Client: The target is the Trigger factor C-terminal domain-containing protein from the Parcubacteria group.

Target sequence: MAEFKIEEPKFNPQQIEEISQRAQELIGNTVESPQKREVLKEVIREKIQTAYLPKVNPQQQEEEIPAKFSQIKNLPEEKKVDALVKIAIQDSIADAVKNAQKLGPYYIDALHDALVDEFLNILIQQKKI

Starting minibinder: NRRIRRELRELFREALEQYEEFINELRDIRFLFYLARKEEEDGDLDEEEKELNRKLRERLIRRFKELIQRQRRRINRFKKRLRKILEKARRQ

Computed backbone of the complex, before any changes:
């Protein structure tokens, strides 16, 4: 009877490592230790902007609906942001951005704000920043 | 002398960091203005979506004004500190 009873964090580990590596690159370009929140704000901005749908023929792309969008579309504003954050942390920022794009740029801004705080906490807890 | 050189290095390092923050925040604001304009050009916003876009633009304008004011204060502090360091160097 040697079972682990560790509550597994529901984080995408590849994404956490990518964010950590990029943050460390930005810190390494600074002579002194910059504010960690400001570094992460830049990293998350890069991830969101990269995930914004590419300039492939956009008229043909409006027909794709993200898998979780119907569950999010009708939630109140604050619950929409919570759901987007959950998707970003558990699945990927790209998946969250796909949903936020359909909701509008107000939610892109709200998602960025919320993710900076959430990933800062995660990276501090994992000692990766 | 060595102390004056160290004070100058620190002053300019701080100024460069503040300038980088300013540029990055300005890029964030510009990106979101672009997205808000693109939503309006695509055309089929209902009234709730129009209101969310308006709220975003108002927030971005406030953010921009605050960003400019903060950077002006940072530049003014930089000038004061530089003047003080140069006065110390002249007295030596």
């Amino acid at each position: 009877m040697a079972e682990f009873k560790i509550e597994e964090p529901k984080f995408n580990p590849q994404q956490i490592e990518e964010i950590s590596q990029r943050a460390q690159e930005l810190i390494g370009n600074t002579v002194e230790s910059p504010q960690k929140r400001e570094v992460l704000k830049e990293v998350i901005r890069e991830k969101i902007q990269t995930a914004y749908l590419p300039k492939v023929n956009p008229q043909q792309q409006e027909e794709e609906i993200p898998a979780k969008f119907s569950q999010i579309k009708n939630l109140p504003e604050e619950k929409k942001v919570d759901a987007l954050v959950k998707i970003a942390i558990q699945d990927s920022i790209a998946d969250a951005v796909k949903n936020a794009q359909k909701l509008g740029p107000y939610y892109i801004d709200a998602l960025h704000d919320a993710l900076v705080d959430e990933f800062l906490n995660i990276l501090i807890q994992q000692k990766k920043i | 002398n060595r102390r004056i050189r160290r004070e100058l290095r620190e002053l300019f390092r701080e100024a460069l960091e503040q300038y980088e923050e300013f540029i990055n925040e300005l890029r964030d604001i510009r990106f979101l203005f672009y997205l808000a304009r693109k939503e309006e050009e695509d055309g089929d916003l209902d009234e709730e979506e129009k209101e969310l876009n308006r709220k975003l633009r108002e927030r971005l304008i406030r953010r921009f004004k605050e960003l400019i004011q903060r950077q002006r204060r940072r530049i003014n502090r930089f000038k004061k500190r530089l003047r003080k360091i140069l006065e110390k160097a002249r007295r030596q």

Consultant: Every structure here is computed, and each effect on binding comes from a calculated interface score rather than an experiment.

Client: What happens in the first step, with binder substitutions D28E, E39S and R59E?

Consultant: On the target, D28 forms a salt bridge with R45, E39 rests against P105, and R59 lies on Y106 while pairing with D109. The variant is far inferior to the start by the score, and no reliable pose emerges. Putting an acid beside target D109 plausibly turns attraction into repulsion, though the other substitutions may contribute.

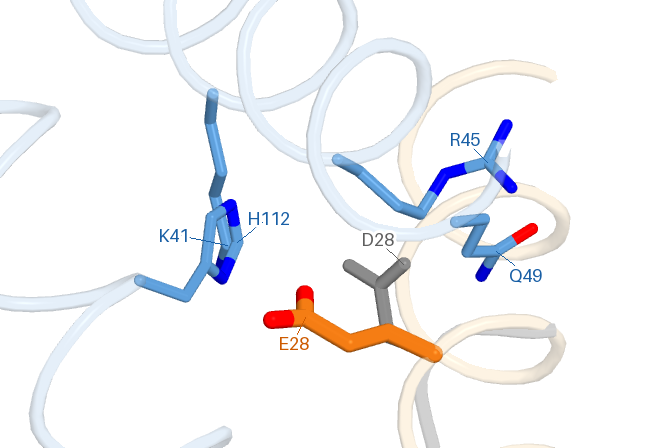
D28E overlaid on the earlier pose near target R45, with the old side chain gray, the new one orange and target residues blue. In every panel, a dashed line is a polar contact in that particular model; the description keeps to bonds found in a majority of the models.

Client: What about E10S, R13M and L52F?

Consultant: Binder E10 has no steady partner, R13 meets target V31 and E32, and L52 sits against target Y106 and Y107. This is expected to be a much weaker binder, and its placement is uncertain. Phenylalanine may be too bulky beside the tyrosines, but its effect is not isolated.

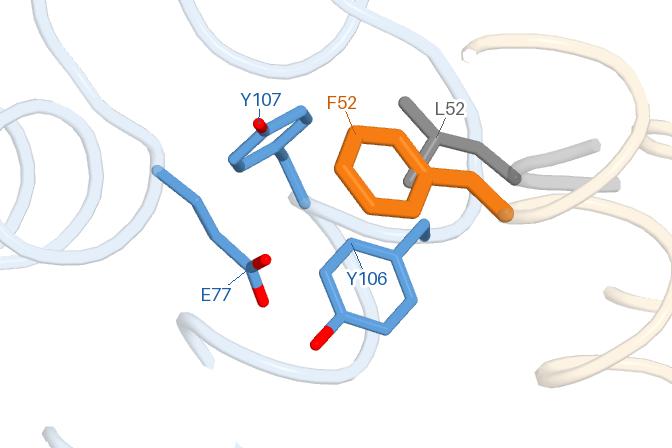
L52F with target E77, Y106 and Y107.

Client: And L35S, E48Q and K55M?

Consultant: In the binder's first helix, L35 contacts target Y52 and P105. In the second, E48 grazes target K80, while K55 pairs with target E77 and touches Y106. The modelled interaction gets much weaker, again without a trustworthy pose. Serine is probably too small and polar to cover the two rings that leucine does.

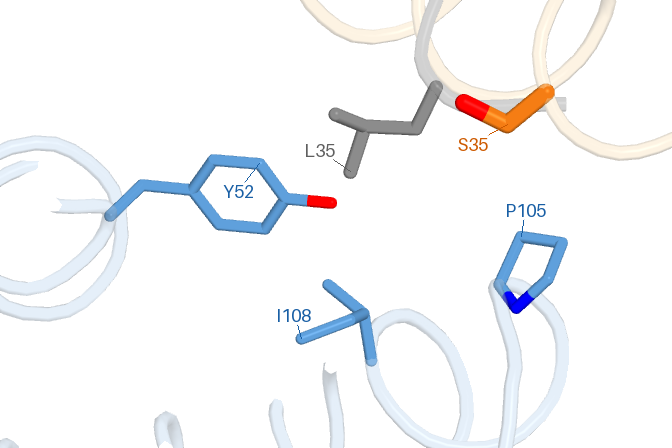
L35S with target Y52, P105 and I108.

Client: Suppose K55M comes with L35I and E48F instead?

Consultant: The same starting contacts are at stake. This variant is inferior by the score, though the drop is less severe. The pose shifts, and I35 keeps target Y52 and P105 and adds I108, while F48 and M55 find no steady partner. The milder loss fits a preference for a hydrophobic residue at binder position 35, although position 48 differs too.

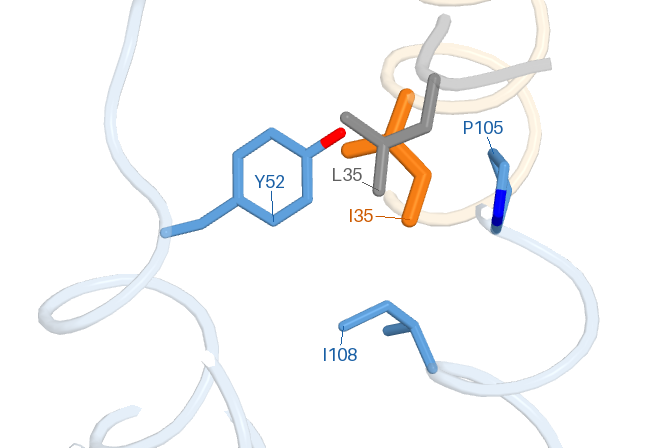
L35I with target Y52, P105 and I108.

Client: How do D28L, F31L and L56W fare?

Consultant: Binder D28 pairs with target R45, F31 lies against target Q49 and Y52, and L56 covers target P105, Y106 and D109. The prediction is a weaker binder, so the start remains the running best. L28 touches target R45 and H112, and L31 loses Y52. W56 keeps leucine's partners, but the pose moves, separating binder L35 from target P105 and binder L52 from target Y106. Tryptophan's bulk may be prying that region apart.

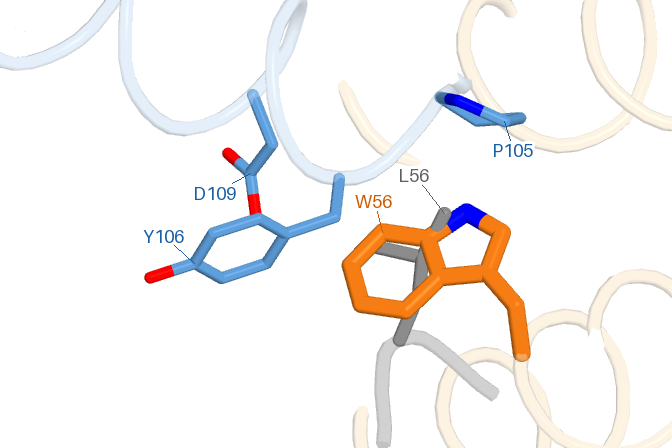
L56W with target P105, Y106 and D109.

Client: What do R13Q, E17D and D28F do?

Consultant: Binder R13 touches target V31 and pairs with E32, E17 has no stable contact, and D28 pairs with target R45. The modelled interaction gets stronger, and this becomes the running best. Q13 keeps target V31, D17 reaches T30, and F28 spreads across R45, Q49 and H112. Broad ring contact may be worth more than the lost salt bridges, though the credit is shared among the substitutions.

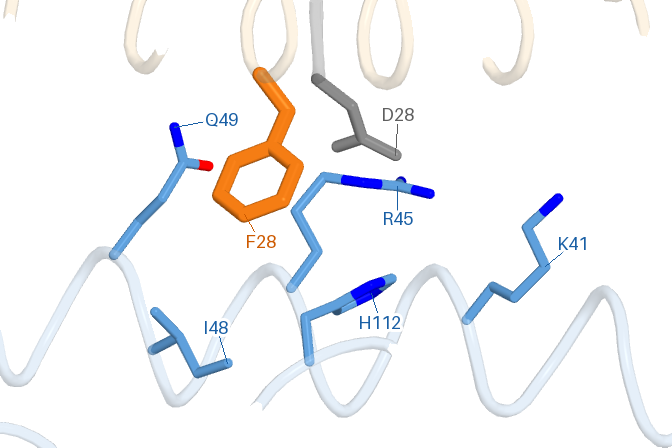
D28F with target R45, I48, Q49 and H112.

Client: With those carried forward, what about E10Y and R63K?

Consultant: Binder E10 now touches target V31, and R63 pairs with target D109 and D113. The variant is superior by the score and takes over as the running best. Y10 and K63 keep the same partners, while binder R59 gains target D113, binder L52 gains target E77, and binder E14 and D17 lose contacts. Tyrosine may cover the valine better, but the contacts do not clearly explain the gain.

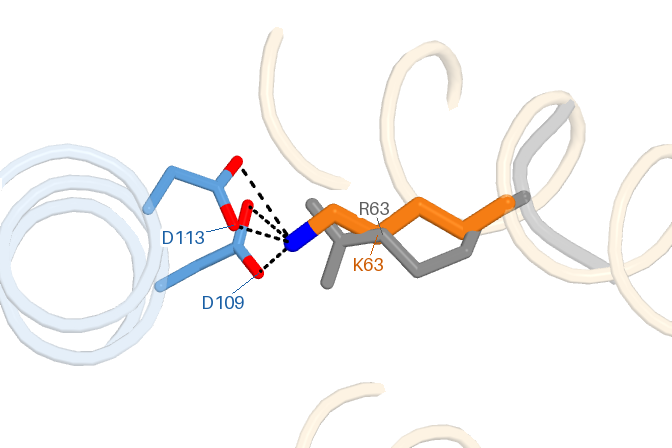
R63K with target D109 and D113.

Client: Next, E21K, L35T and R59G?

Consultant: Binder E21 sits near the like-charged target E38, L35 contacts target Y52 and P105, and R59 pairs with target D109 and D113. A much weaker binder is expected. It adopts a different pose, in which none of the new residues holds a steady contact. Losing both a hydrophobic contact and the arginine's salt bridges probably outweighs any relief of repulsion.

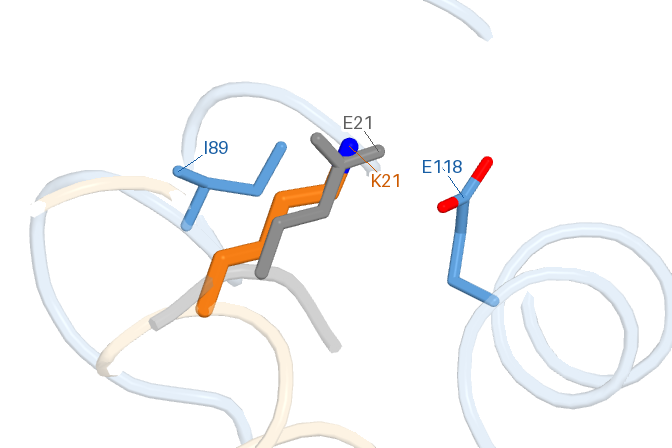
E21K, with the old binder overlaid on the variant's pose and target I89 and E118 drawn.

Client: What of A36L, E39D and K55G?

Consultant: Binder A36 brushes target P105, E39 rests on it, and K55 engages target E77 and Y106. The score is essentially unchanged, so the running best stays. L36 and D39 both touch target P105, binder L35 loses it, and G55 has no steady partner. The lysine's salt bridge seems dispensable, unless other contacts compensate.

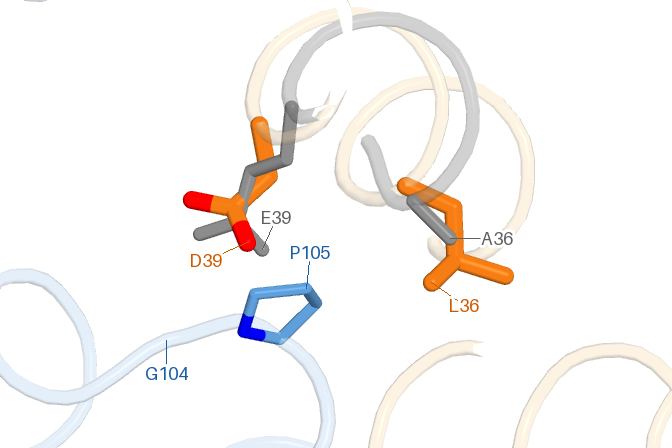
E39D and A36L with target G104 and P105.

Client: And E25W, L52K and L60N?

Consultant: Binder E25 lies near the target acids E38 and E42, L52 contacts target E77, Y106 and Y107, and L60 skims target D109. By the score, the result is far inferior. Yet W25 lies across target K41, E42 and R45, and K52 pairs with target E77 and hydrogen-bonds to Y107, while N60 still only skims D109. K52 also approaches the positive target K80, and binder F28 loses target H112. The new polar contacts may be poor substitutes for leucine's fit against the tyrosines.

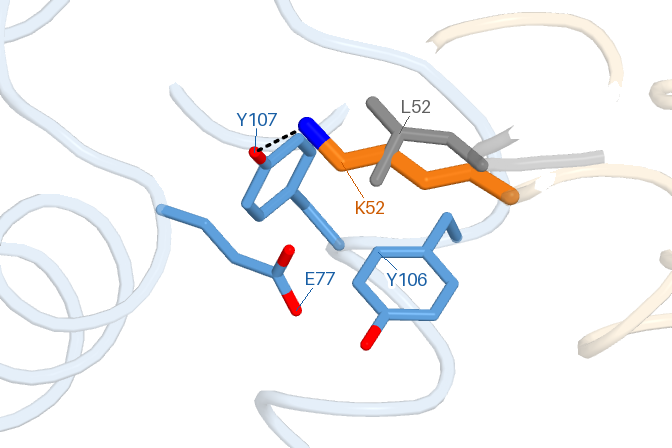
L52K with target E77, Y106 and Y107.

Client: How about L52G, L56M and L60R?

Consultant: Binder L52 and L56 together cover target P105, Y106 and Y107, with L56 and, marginally, L60 touching D109. The modelled interaction weakens sharply. G52 hardly reaches target Y106, while M56 retains leucine's partners. R60 pairs with target D109 and D113, but binder K63 loses D109. Removing the side chain at position 52 is the likeliest cost, and the arginine may merely compete with the lysine.

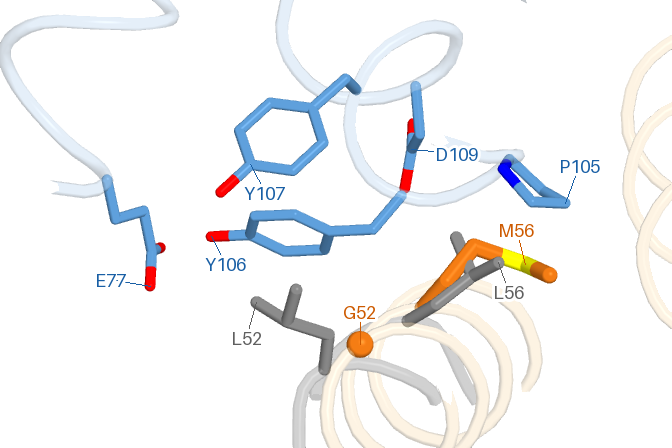
L56M and L52G with target P105, Y106, Y107 and D109.

Client: What happens with A36D, L56Q and K63L?

Consultant: Binder A36 is at the edge of target P105, L56 covers target P105, Y106 and D109, and K63 pairs with target D109 and D113. This is predicted to be a far weaker binder, with no dependable pose. Each substitution is a plausible mismatch, since polar groups arrive beside the proline and tyrosine while the acids lose a positive partner.

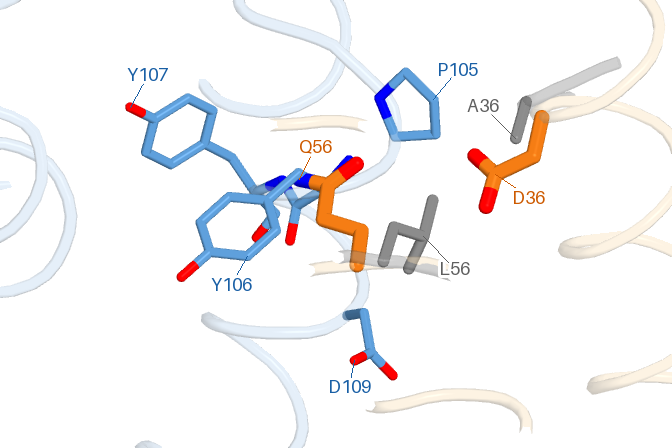
L56Q and A36D overlaid on the earlier pose, with target P105, Y106, Y107 and D109.

Client: And F31D, L35I and R81E?

Consultant: Binder F31 and L35 both touch target Y52, L35 also meets P105, and R81 only grazes target E32. The variant scores about level with the running best and does not replace it. D31 and E81 have no steady partners, I35 preserves leucine's contacts, and binder F28 gains target I108. Isoleucine thus looks acceptable, suggesting that its earlier setback owed something to the accompanying substitutions. The phenylalanine at 31 appears nonessential.

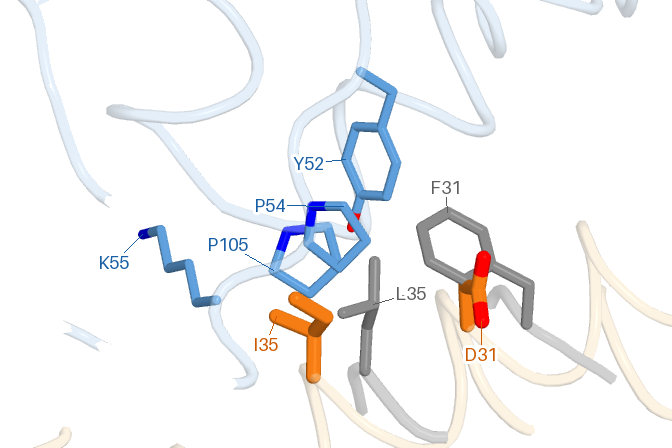
L35I and F31D with target Y52, P54, K55 and P105.

Client: What about N24Q, F31M and L56Y?

Consultant: Binder N24 hydrogen-bonds to target E42 and touches R45, F31 meets target Y52, and L56 sits on target P105, Y106 and D109. The expected binding is much weaker. Q24 loses the hydrogen bond, and M31 keeps target Y52. Y56 adds hydrogen bonds to target D109 and the P105 backbone, but neighboring binder K55 loses its contacts. As with tryptophan, a large ring at 56 may disturb the fit.

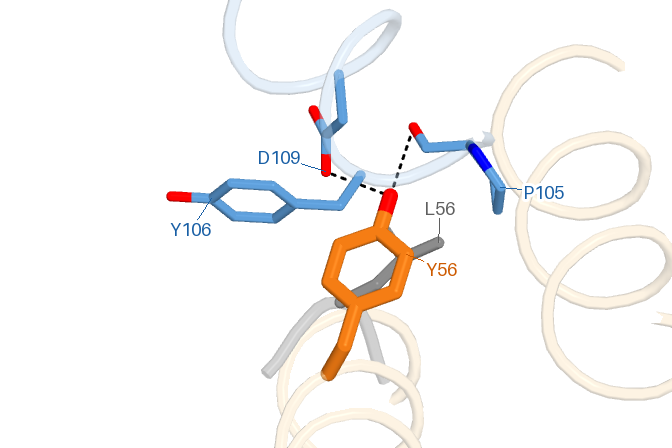
L56Y with target P105, Y106 and D109.

Client: How do E21R, K55F and R77S compare?

Consultant: Binder E21 is near target E38, K55 engages target E77 and Y106, and binder R77 pairs with target E32. The modelled interaction holds roughly steady, leaving the running best in place. R21 touches target E42, F55 keeps Y106, and S77 has no steady partner. Reduced repulsion and a new salt bridge from binder E25 to target K41 may offset the lost charge pairs.

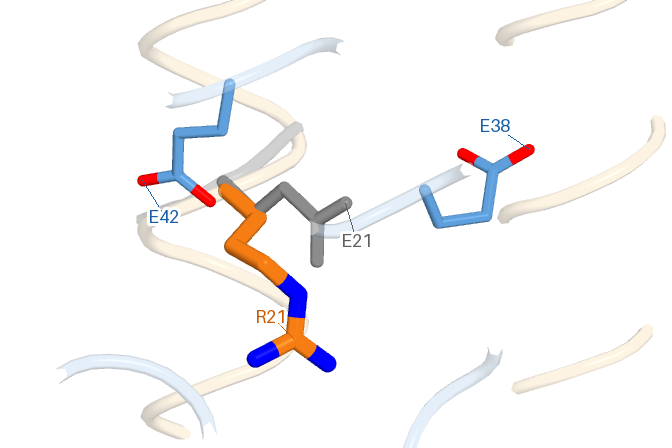
E21R with target E38 and E42.

Client: And E14V, N24R and F31W?

Consultant: Binder E14 sits near the like-charged target E32, N24 contacts target E42 and R45, and F31 touches target Y52. This is expected to be a stronger binder and becomes the running best. V14 lies against target V31 and E32, R24 forms a salt bridge with E42, and W31 spans Q49, Y52 and I108. Binder Y10 also gains a hydrogen bond to target E32. Less repulsion, a new charge pair and wider ring contact could all help, and none is isolated.

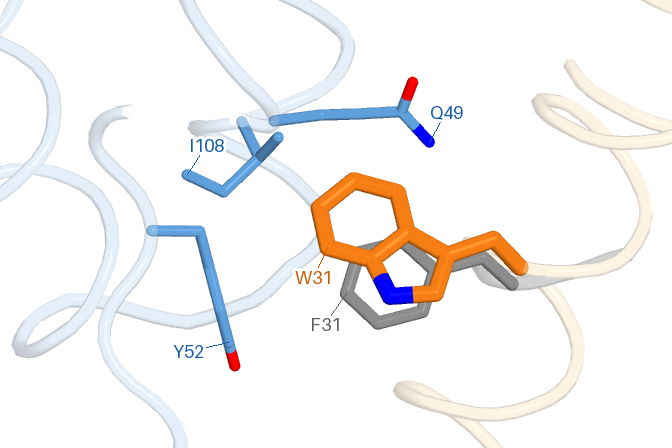
F31W with target Q49, Y52 and I108.

Client: Which design is best overall?

Consultant: That one, which is far superior to the start by the score and has a confidently predicted interface. It carries E10Y, R13Q, E14V, E17D, N24R, D28F, F31W and R63K.

Final sequence: NRRIRRELRYLFQVALDQYEEFIRELRFIRWLFYLARKEEEDGDLDEEEKELNRKLRERLIRKFKELIQRQRRRINRFKKRLRKILEKARRQ

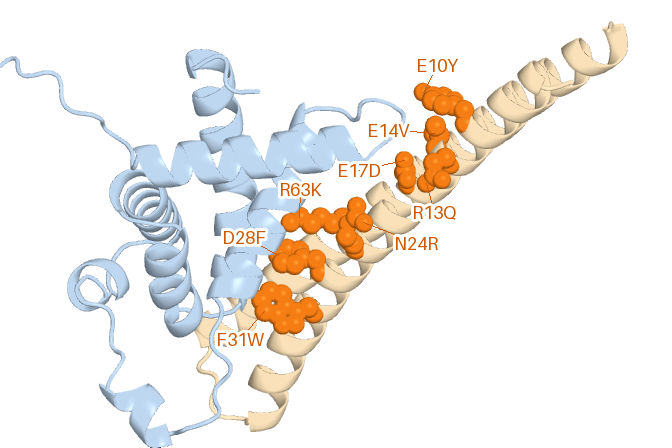
The final complex, with the target pale blue, the binder pale orange and side chains that differ from the start as orange spheres.

Client: What does this target want from a binder?

Consultant: The predictions favor medium-sized aliphatic side chains against target Y52, P105, Y106 and Y107: leucine at binder positions 52 and 56, and leucine or isoleucine at 35. They favor positive residues at binder 59 and 63, facing target D109 and D113, and arginine at 24, facing E42. Aromatic rings suit binder 28, over target R45 and H112, and the more tolerant 31, near Y52. Binder Y10 and V14 suit the target loop around V31, while the salt bridge from binder 55 appears optional.

The predictions disfavor small polar residues at binder 35, large rings at 52 or 56, stripping or charging the side chain at 52, and removing the positive charge at 59. Because substitutions always come in groups, these preferences are inferences, but extra hydrogen bonds and salt bridges do not rescue the variants that replace the leucines at 52 or 56.